Substitutions in an antibody Fv against a Neolewinella LytTR regulator

The target is a LytTR family transcriptional regulator from Neolewinella, possibly a single domain of it: MAFQSGQLTITSDPRSPDPRRDRIYVHYKKRMTRIMTSEIRYVEANRAYCHLVTTDGREFTLSLSLGALERQLPQGNIIRIHRSYLANVLHIDGIGDKALRTGKKTLPLSRNCREELFRRIRVIGKG

The starting binder is an antibody Fv with heavy (HC) and light (LC) variable domains: VH: QVQLVQSGAEVKKPGASVKVSCKASGYDITIYGVSWVRQAPGQGIEWMGWILRRFGVKNYAQKVQGRVTMTTDRSTSTAYMDLRSLRSDDTAVYYCARTYYNPPDDDDESFGMNVWGQGTTVTVSS VL: DVVMTQSPLSLPVTLGQPASISCRSSQSVVDDDGLTALNWFQQRPGQSPRRLIYKASNRASGVPDRFSGSGSGTDFTLKISRVEAEDVGFYYCMQMLGTTDTFGGGTKVEIK

Predicted structure:
Amino acid sequence: MAFQSGQLTITSDPRSPDPRRDRIYVHYKKRMTRIMTSEIRYVEANRAYCHLVTTDGREFTLSLSLGALERQLPQGNIIRIHRSYLANVLHIDGIGDKALRTGKKTLPLSRNCREELFRRIRVIGKG
Amino acid sequence: QVQLVQSGAEVKKPGASVKVSCKASGYDITIYGVSWVRQAPGQGIEWMGWILRRFGVKNYAQKVQGRVTMTTDRSTSTAYMDLRSLRSDDTAVYYCARTYYNPPDDDDESFGMNVWGQGTTVTVSS
Amino acid sequence: DVVMTQSPLSLPVTLGQPASISCRSSQSVVDDDGLTALNWFQQRPGQSPRRLIYKASNRASGVPDRFSGSGSGTDFTLKISRVEAEDVGFYYCMQMLGTTDTFGGGTKVEIK
């Protein structure tokens, strides 16, 4: 036996907060801690751990691979820039040939990640 | 030049503690991991644990869990392994080794345990 | 925990002849990105270990080209193409995938 109720059509403003896109919750110091995705500066991987650094200098160590974290992060501005790094495009201050700068930190930028990065930013041409 | 230099030999009685130091030069010890192993006389290499200071994580082998503490001192560029409640079967040569899992370049030979200390003999006897 | 099994335990070889050391892991030591977290070490009598091979097949700087590593997944081999007197000692494989660094039991290489 199946019931069909009325259908609710929801029109969303793309600028409206979406708690599934704008934040994550991580295990830290025996509790779930909220991190806004806009606050994430970069992620560094080592072994089975990810080290997440926020714009205000908070640091979180997560017990999972970078690929696993990448799959769980909301679609958005946090992208793979290297096999061992994710970066938030919102906080990239400079881009070189094989590296980028975010705040005071310099991170490696792999060639195969460079094209995806450039699709997400506006570059003013020389002419 | 990247180098690890360990503290000198120790003779201890059962029930005492030993703290072996491992001074790093030529690199920043907060970036790389430090792994500790030991080798009892005539035996193979046994992993004891590692510390990854930058990530705030440590992992200890089950056999020494509860008796070992691994630390670093950034100001002196020195890693420490403190083993408590010593038993005669803790008699061994103890080594530190630098570890690095994810170097920036795929070709970087810094991967793995590429730098080893010279070893510290710890003898535990009555 | 990953168990690393080396064979043979003892390997007497004739000077100038090849030597081959096997290492088998109880589970894959390849990470999600395809990196093989397998190393080989040499320990000469009275010395600390020295890395020979990293990532299963990459020879470390300063290691003679007579040493080579191969294998994938769970089965790995260290080969010495022509054994020299300085090659006497113990050889260990080690995996570092995940949260532990697990060594094989070692192989003693000696000249017969």

None of these antibodies has been made or assayed, so every structure and outcome here is a computed prediction. Numbering runs sequentially along each chain and follows no antibody scheme. Binder residues carry HC or LC, and residues without a prefix belong to the target.

The site centers on E44 to H51, where two strand segments flank a short loop of R47 and A48. Around it lie strand residues T61, R80, H82 and P108, loop residues S65, R83 and S84, and R71 in a helix. The surface offers both aromatic rings and several positive charges.

In the starting model, CDR-H2 covers the central stretch, and HC R54 forms a salt bridge with E44. HC W50, HC Y101 and LC D101 gather around R47, while LC D31 and LC D33 pair with R83. Each variant is built on and compared with the reference, the best design so far, which is initially this one.

1. HC L52K+V57I ranks far lower than the reference. In CDR-H2, HC L52 lies against N46 and HC V57 against Y49. The variant cannot be placed reliably on the target, so its contacts are unknown. A lysine may be unwelcome so near R47, but the two substitutions cannot be judged separately.

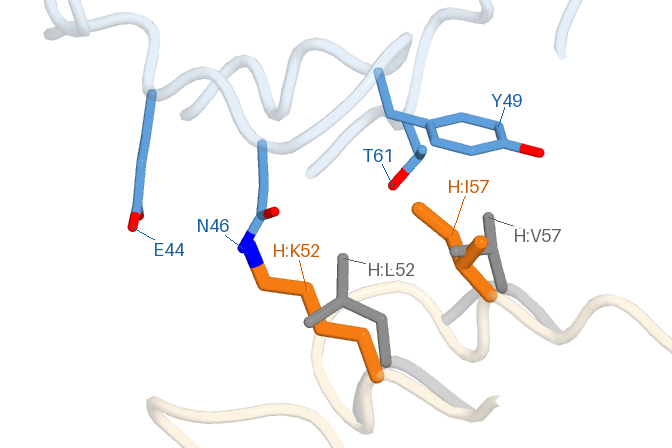
HC L52K+V57I, laid onto the reference pose near E44, N46, Y49 and T61, with old side chains gray, new ones orange and target residues blue. These views use one predicted model apiece and draw its polar contacts as dashes; the text follows the consensus of the predictions, so the two can differ.

2. HC V57W alone also ranks much lower. Valine touches only Y49, whereas tryptophan spreads across N46, Y49, C50, H51 and T61. That surface is already occupied by HC F55, which loses its contacts with A45, N46 and Y49. The larger ring probably competes with its neighbor, a reminder that one residue's gains can come at another's expense.

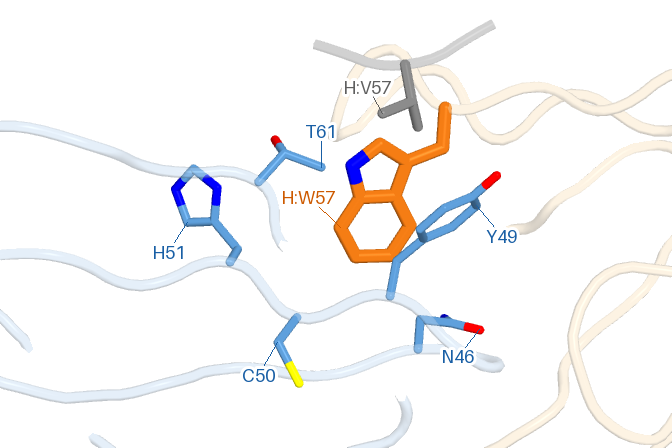
HC V57W beside N46, Y49, C50, H51 and T61.

3. With HC R54L+Y101R, the rank falls a long way. HC R54 in CDR-H2 hydrogen-bonds to Y42 and pairs with E44, despite the like charge of K105 nearby. HC Y101 in CDR-H3 rests against R47. No dependable pose emerges for the variant. Leucine cannot keep the salt bridge, and the new arginine could repel R47, so either change might be responsible.

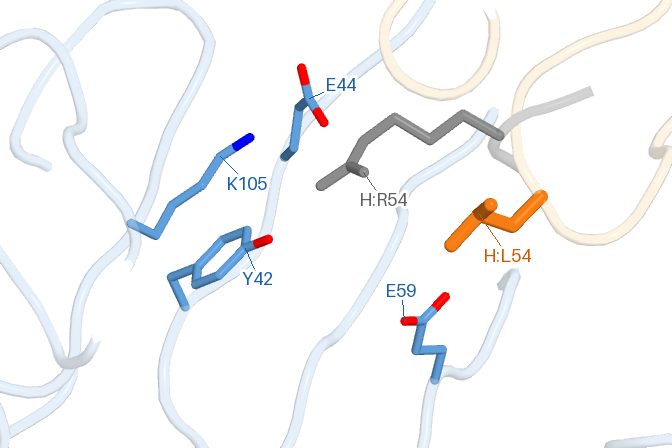
HC R54L with Y42, E44, E59 and K105.

4. HC L52S + LC D33T ranks well below the reference. Serine only grazes N46, where leucine makes solid contact. In CDR-L1, threonine gives up the aspartate's salt bridge to R83 and merely brushes R80 and R83. Both nonpolar contact and charge pairing are lost, and their shares of the drop are unknown.

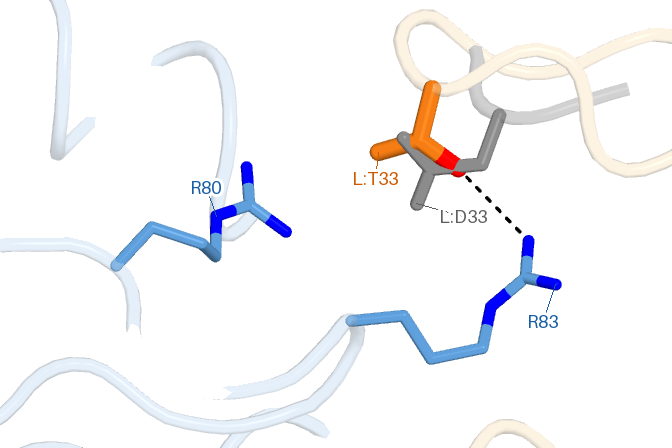
LC D33T near R80 and R83.

5. LC L35F+T100P ranks lower. The phenylalanine in CDR-L1 settles against R83, which leucine hardly reaches, while the proline in CDR-L3 loses threonine's faint contact with R47. HC N102 gains hydrogen bonds to the R47 backbone and to S84, but LC T99 leaves Y49. Proline may distort CDR-L3, though these mixed changes do not establish a cause.

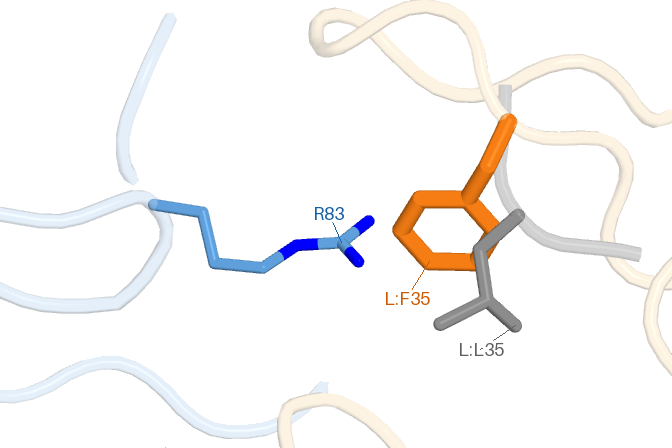
LC L35F next to R83.

6. LC T99N ranks higher and becomes the reference. Threonine at this CDR-L3 position sits against Y49, whereas asparagine only skims A48 and Y49. The hydrogen bond from HC N59 to Y49 also disappears. The contacts do not explain the gain. Asparagine might suit the loop's backbone better than a β-branched residue does, but that is conjecture.

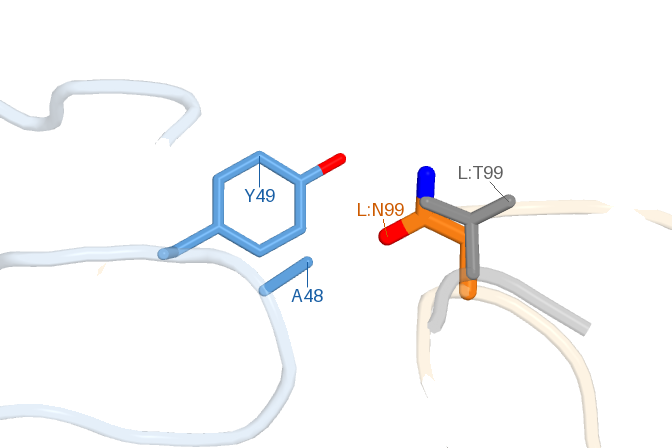
LC T99N near A48 and Y49.

7. HC I31T leaves the rank about level, and the reference stays. The isoleucine in CDR-H1 has only a marginal contact with N46, and threonine has no lasting contact at all. The position appears peripheral enough to accept this smaller, more polar side chain.

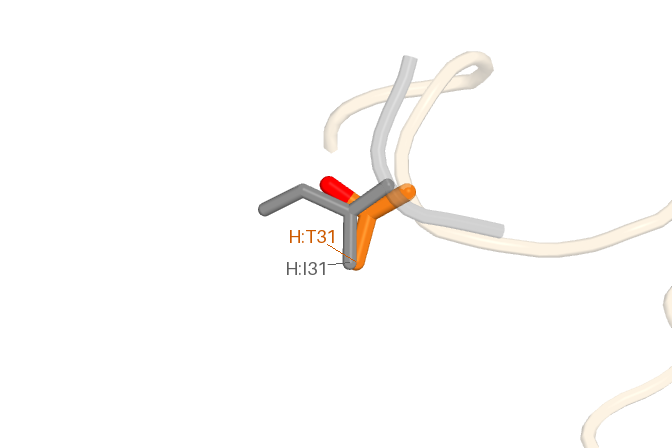
HC I31T, with no target residue close enough to be drawn.

8. On its own, HC L52Q ranks lower. Glutamine keeps just a light touch on N46. The variant restores the HC N59 hydrogen bond to Y49 and brings LC M96 against R47, but these do not compensate. Together with the lysine and serine variants, this suggests that leucine's compact nonpolar shape fits here better than a polar side chain, even beside a polar target residue.

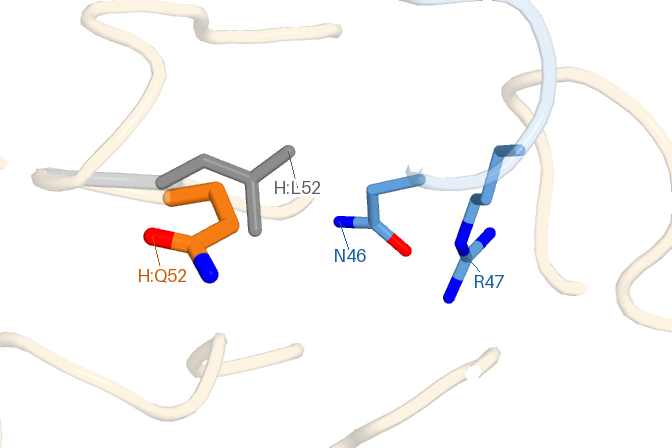
HC L52Q beside N46 and R47.

9. HC F55L sends the rank sharply lower. This CDR-H2 phenylalanine lies across E44, A45, N46, Y49, C50, H51 and T61, and its backbone hydrogen-bonds to T61. Leucine retains only N46 and Y49, and HC N102 loses its contact with S84. Being hydrophobic is apparently not enough, as the patch seems to need a broad, flat ring to cover it.

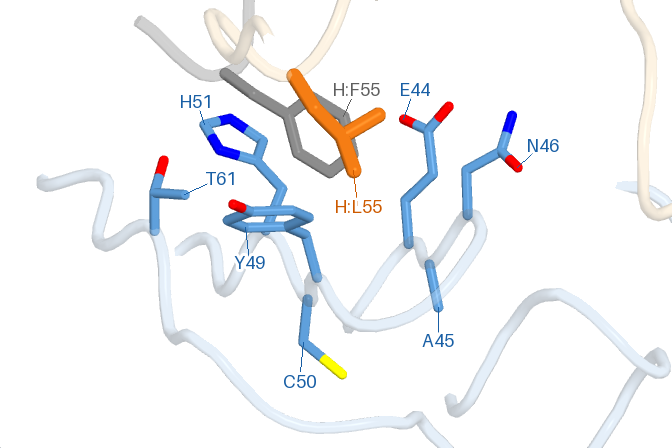
HC F55L amid E44, A45, N46, Y49, C50, H51 and T61.

10. HC G33D+Y100S ranks higher, and both substitutions carry forward into the new reference. Glycine in CDR-H1 has no stable target contact, but aspartate reaches N46 and hydrogen-bonds to it, as a carboxylate readily does with an amide. HC position 100 in CDR-H3 makes no lasting contact as tyrosine or serine.

Elsewhere, HC N102 gains a hydrogen bond to the R47 backbone, and HC D105 both hydrogen-bonds to and rests against H82. HC N102 no longer lies against S84, and LC D32 loses its bond to S65. The smaller serine may let CDR-H3 resettle, but the gain can only be credited to the pair.

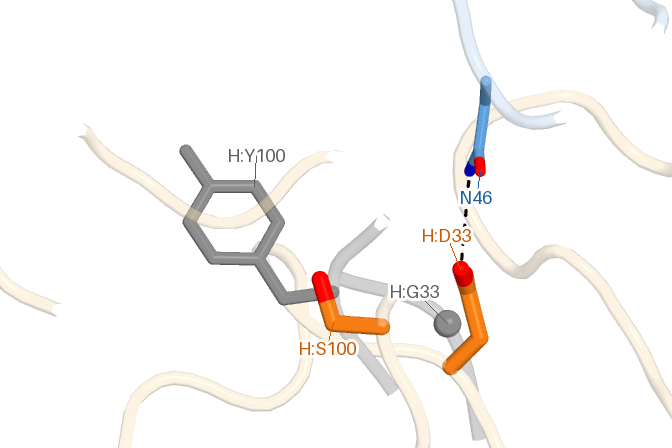
HC G33D+Y100S with N46.

11. HC F55N+D105Q comes out lower than this new reference. Asparagine hydrogen-bonds to T61 but abandons the ring's broad coverage, and glutamine loses the hold on H82. CDR-H2 finds other partners: HC R53 pairs with E44, while HC R54 pairs with E59 and leans on H51. These may soften the loss, but they do not make up for it.

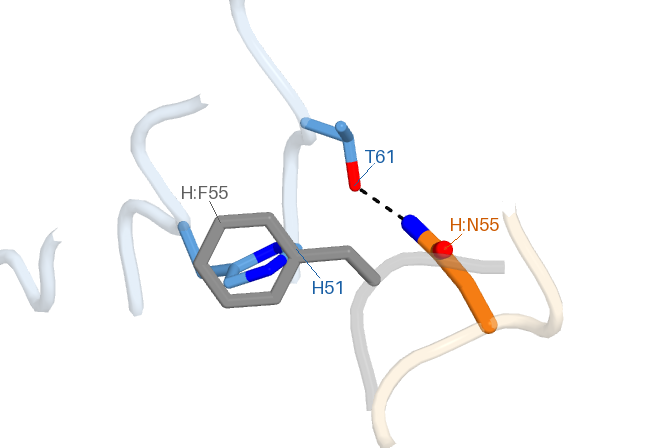
HC F55N near H51 and T61, with the old binder laid onto the new pose.

12. For HC T99I + LC D32L, the rank is lower. HC T99 in CDR-H3 hydrogen-bonds to R47, and isoleucine, lacking the hydroxyl, scarcely meets it. LC D32 sits loosely near S65 and R71, whereas leucine rests on G67. LC M96 and the backbone of LC G98 pick up contacts with R47. Removing polar groups near arginines is a plausible cost, though neither substitution is isolated.

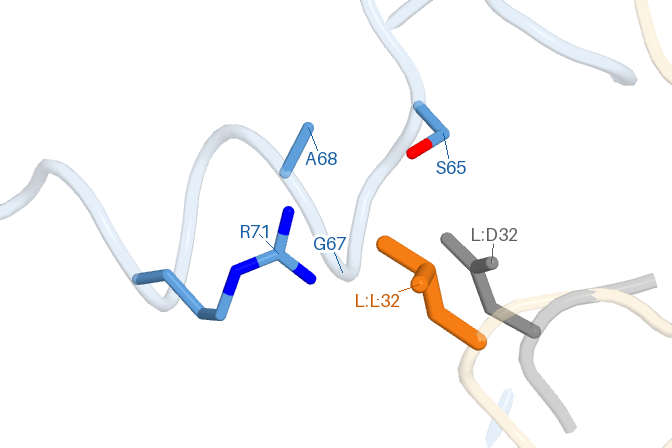
LC D32L near S65, G67, A68 and R71.

13. HC N102L+D108E, both in CDR-H3, ranks far lower. Asparagine hydrogen-bonds to the R47 backbone and to S84, while leucine offers only nonpolar contact with A45 and S84. The longer glutamate forms a salt bridge with R83, which aspartate just brushes, and HC V57 gains contact with T61. The lost hydrogen bonds are the likelier explanation, since leucine would cover polar groups without satisfying them, but the glutamate cannot be cleared.

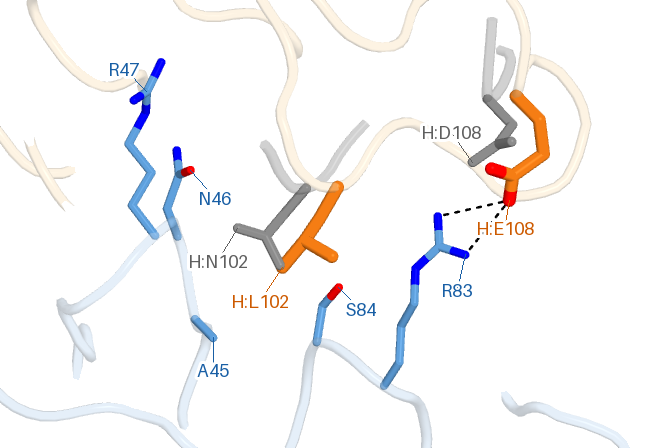
HC N102L+D108E with A45, N46, R47, R83 and S84.

14. HC D105L by itself ranks lower. Leucine lies against P108 and gives up both the hydrogen bond and the close contact with H82. HC N102 shifts its hydrogen bond from the R47 backbone to that of A45, and LC M96 engages R47. Aspartate's pairing with the histidine appears to be worth more than the nonpolar contact that replaces it.

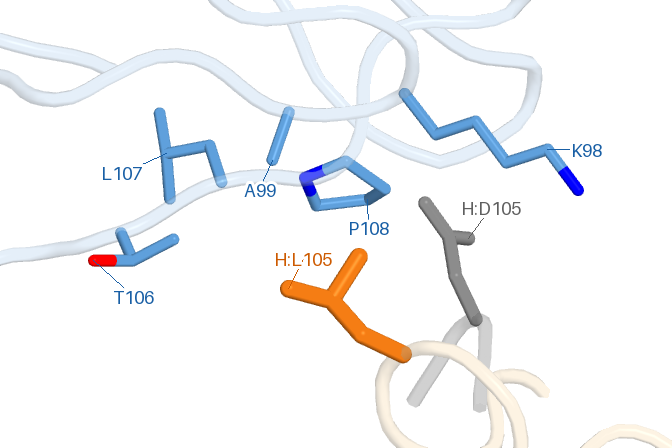
HC D105L near K98, A99, T106, L107 and P108, with the old binder laid onto the new pose.

15. HC P103L+D105F likewise places lower. In CDR-H3, proline's slight contact with R83 becomes an equally slight one between leucine and H82. Phenylalanine leaves H82 for T106, L107 and P108, and HC N102 draws closer to A45, N46 and S84. Losing proline may loosen the loop, but the common thread among the HC D105 variants is the missing bond to H82.

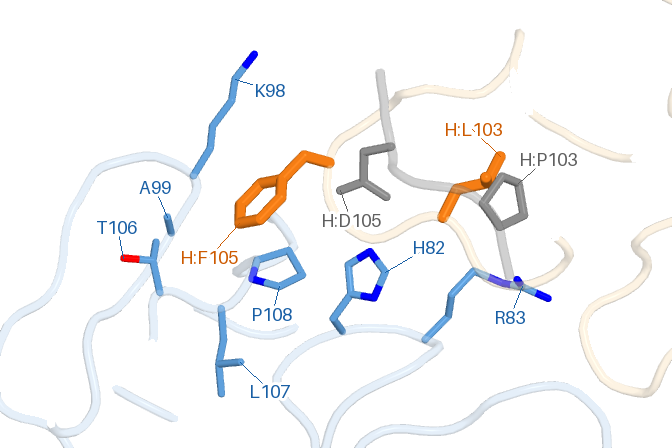
HC P103L+D105F with H82, R83, K98, A99, T106, L107 and P108.

16. HC V57I+Y101E drops to a much lower rank. Isoleucine adds T61 to valine's contact with Y49. Glutamate stays against R47 and hydrogen-bonds to its backbone, but forms no salt bridge with it; its own backbone bonds to R83. HC R53 pairs with E44, and HC R54 meets H51 and E59. Meanwhile HC F55 loses E44, A45 and N46, echoing the displacement seen with HC V57W, although the missing tyrosine may also matter.

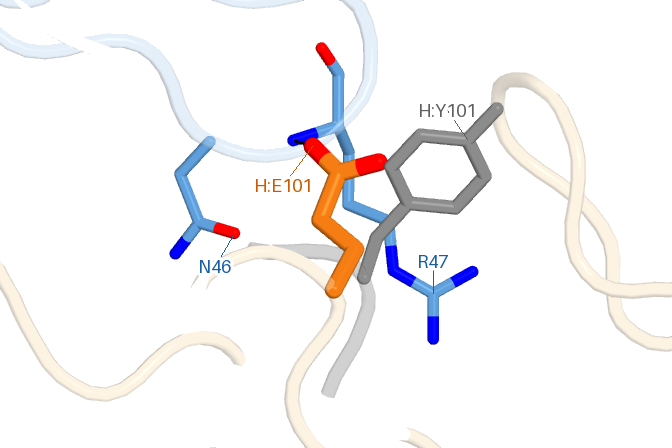
HC Y101E beside N46 and R47.

17. HC V57L+Y101I ranks far below the reference. Leucine reaches Y49 and T61, and isoleucine still touches R47. HC N102 again trades the R47 backbone for that of A45, and LC M96 engages R47. HC F55 shows no loss this time, so the contacts do not readily explain so large a drop. Isoleucine cannot stack on an arginine as an aromatic ring can, but the extra bulk at HC position 57 is also a suspect.

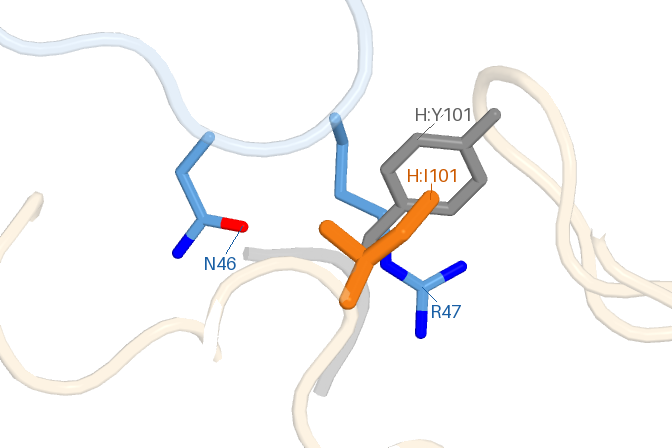
HC Y101I beside N46 and R47.

The best design overall is the reference set by variant 10, carrying HC G33D+Y100S and LC T99N. It ranks higher than the start, and its interface is predicted with moderate confidence.

Its sequence is: VH: QVQLVQSGAEVKKPGASVKVSCKASGYDITIYDVSWVRQAPGQGIEWMGWILRRFGVKNYAQKVQGRVTMTTDRSTSTAYMDLRSLRSDDTAVYYCARTSYNPPDDDDESFGMNVWGQGTTVTVSS VL: DVVMTQSPLSLPVTLGQPASISCRSSQSVVDDDGLTALNWFQQRPGQSPRRLIYKASNRASGVPDRFSGSGSGTDFTLKISRVEAEDVGFYYCMQMLGNTDTFGGGTKVEIK

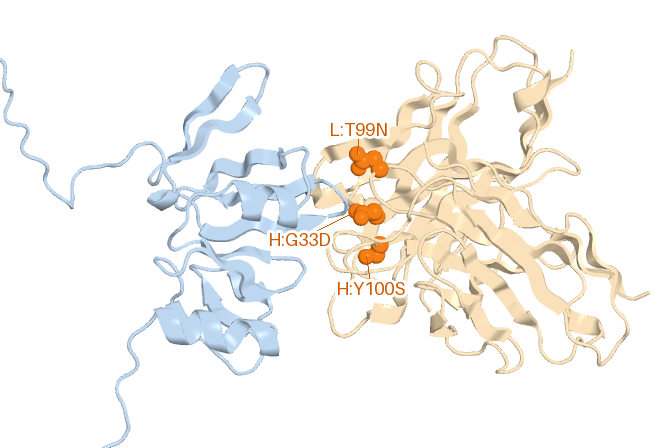
The final complex, with the target pale blue, the binder pale orange and side chains that differ from the start shown as orange spheres.

Against this target, the predictions favor a closely fitted CDR-H2 over the E44 to H51 stretch. Single substitutions give the clearest support: a broad aromatic ring at HC F55, nonpolar leucine at HC L52 against N46, R47 and Y49, and a small side chain at HC V57. HC R54 supplies a positive partner for E44, although it is never changed alone.

Around this core, the models favor specific polar partners: HC D33 for N46, HC N102 for the R47 backbone and S84, and HC D105 for H82. R47 is held by the aromatics HC W50 and HC Y101, the hydroxyl of HC T99 and the charge of LC D101. Of these polar and R47 partners, only HC D105 is tested in isolation. Asparagine is preferred to threonine at LC position 99, beside Y49, and serine at HC position 100 is favored in combination with HC D33.

The predictions argue against removing the HC F55 ring, enlarging HC V57 or making HC L52 polar. More tentatively, they disfavor replacing HC Y101 or exchanging the hydrogen-bonding side chains of CDR-H3 for hydrophobic ones. New contacts tend not to improve predicted binding here when established ones are given up to make them.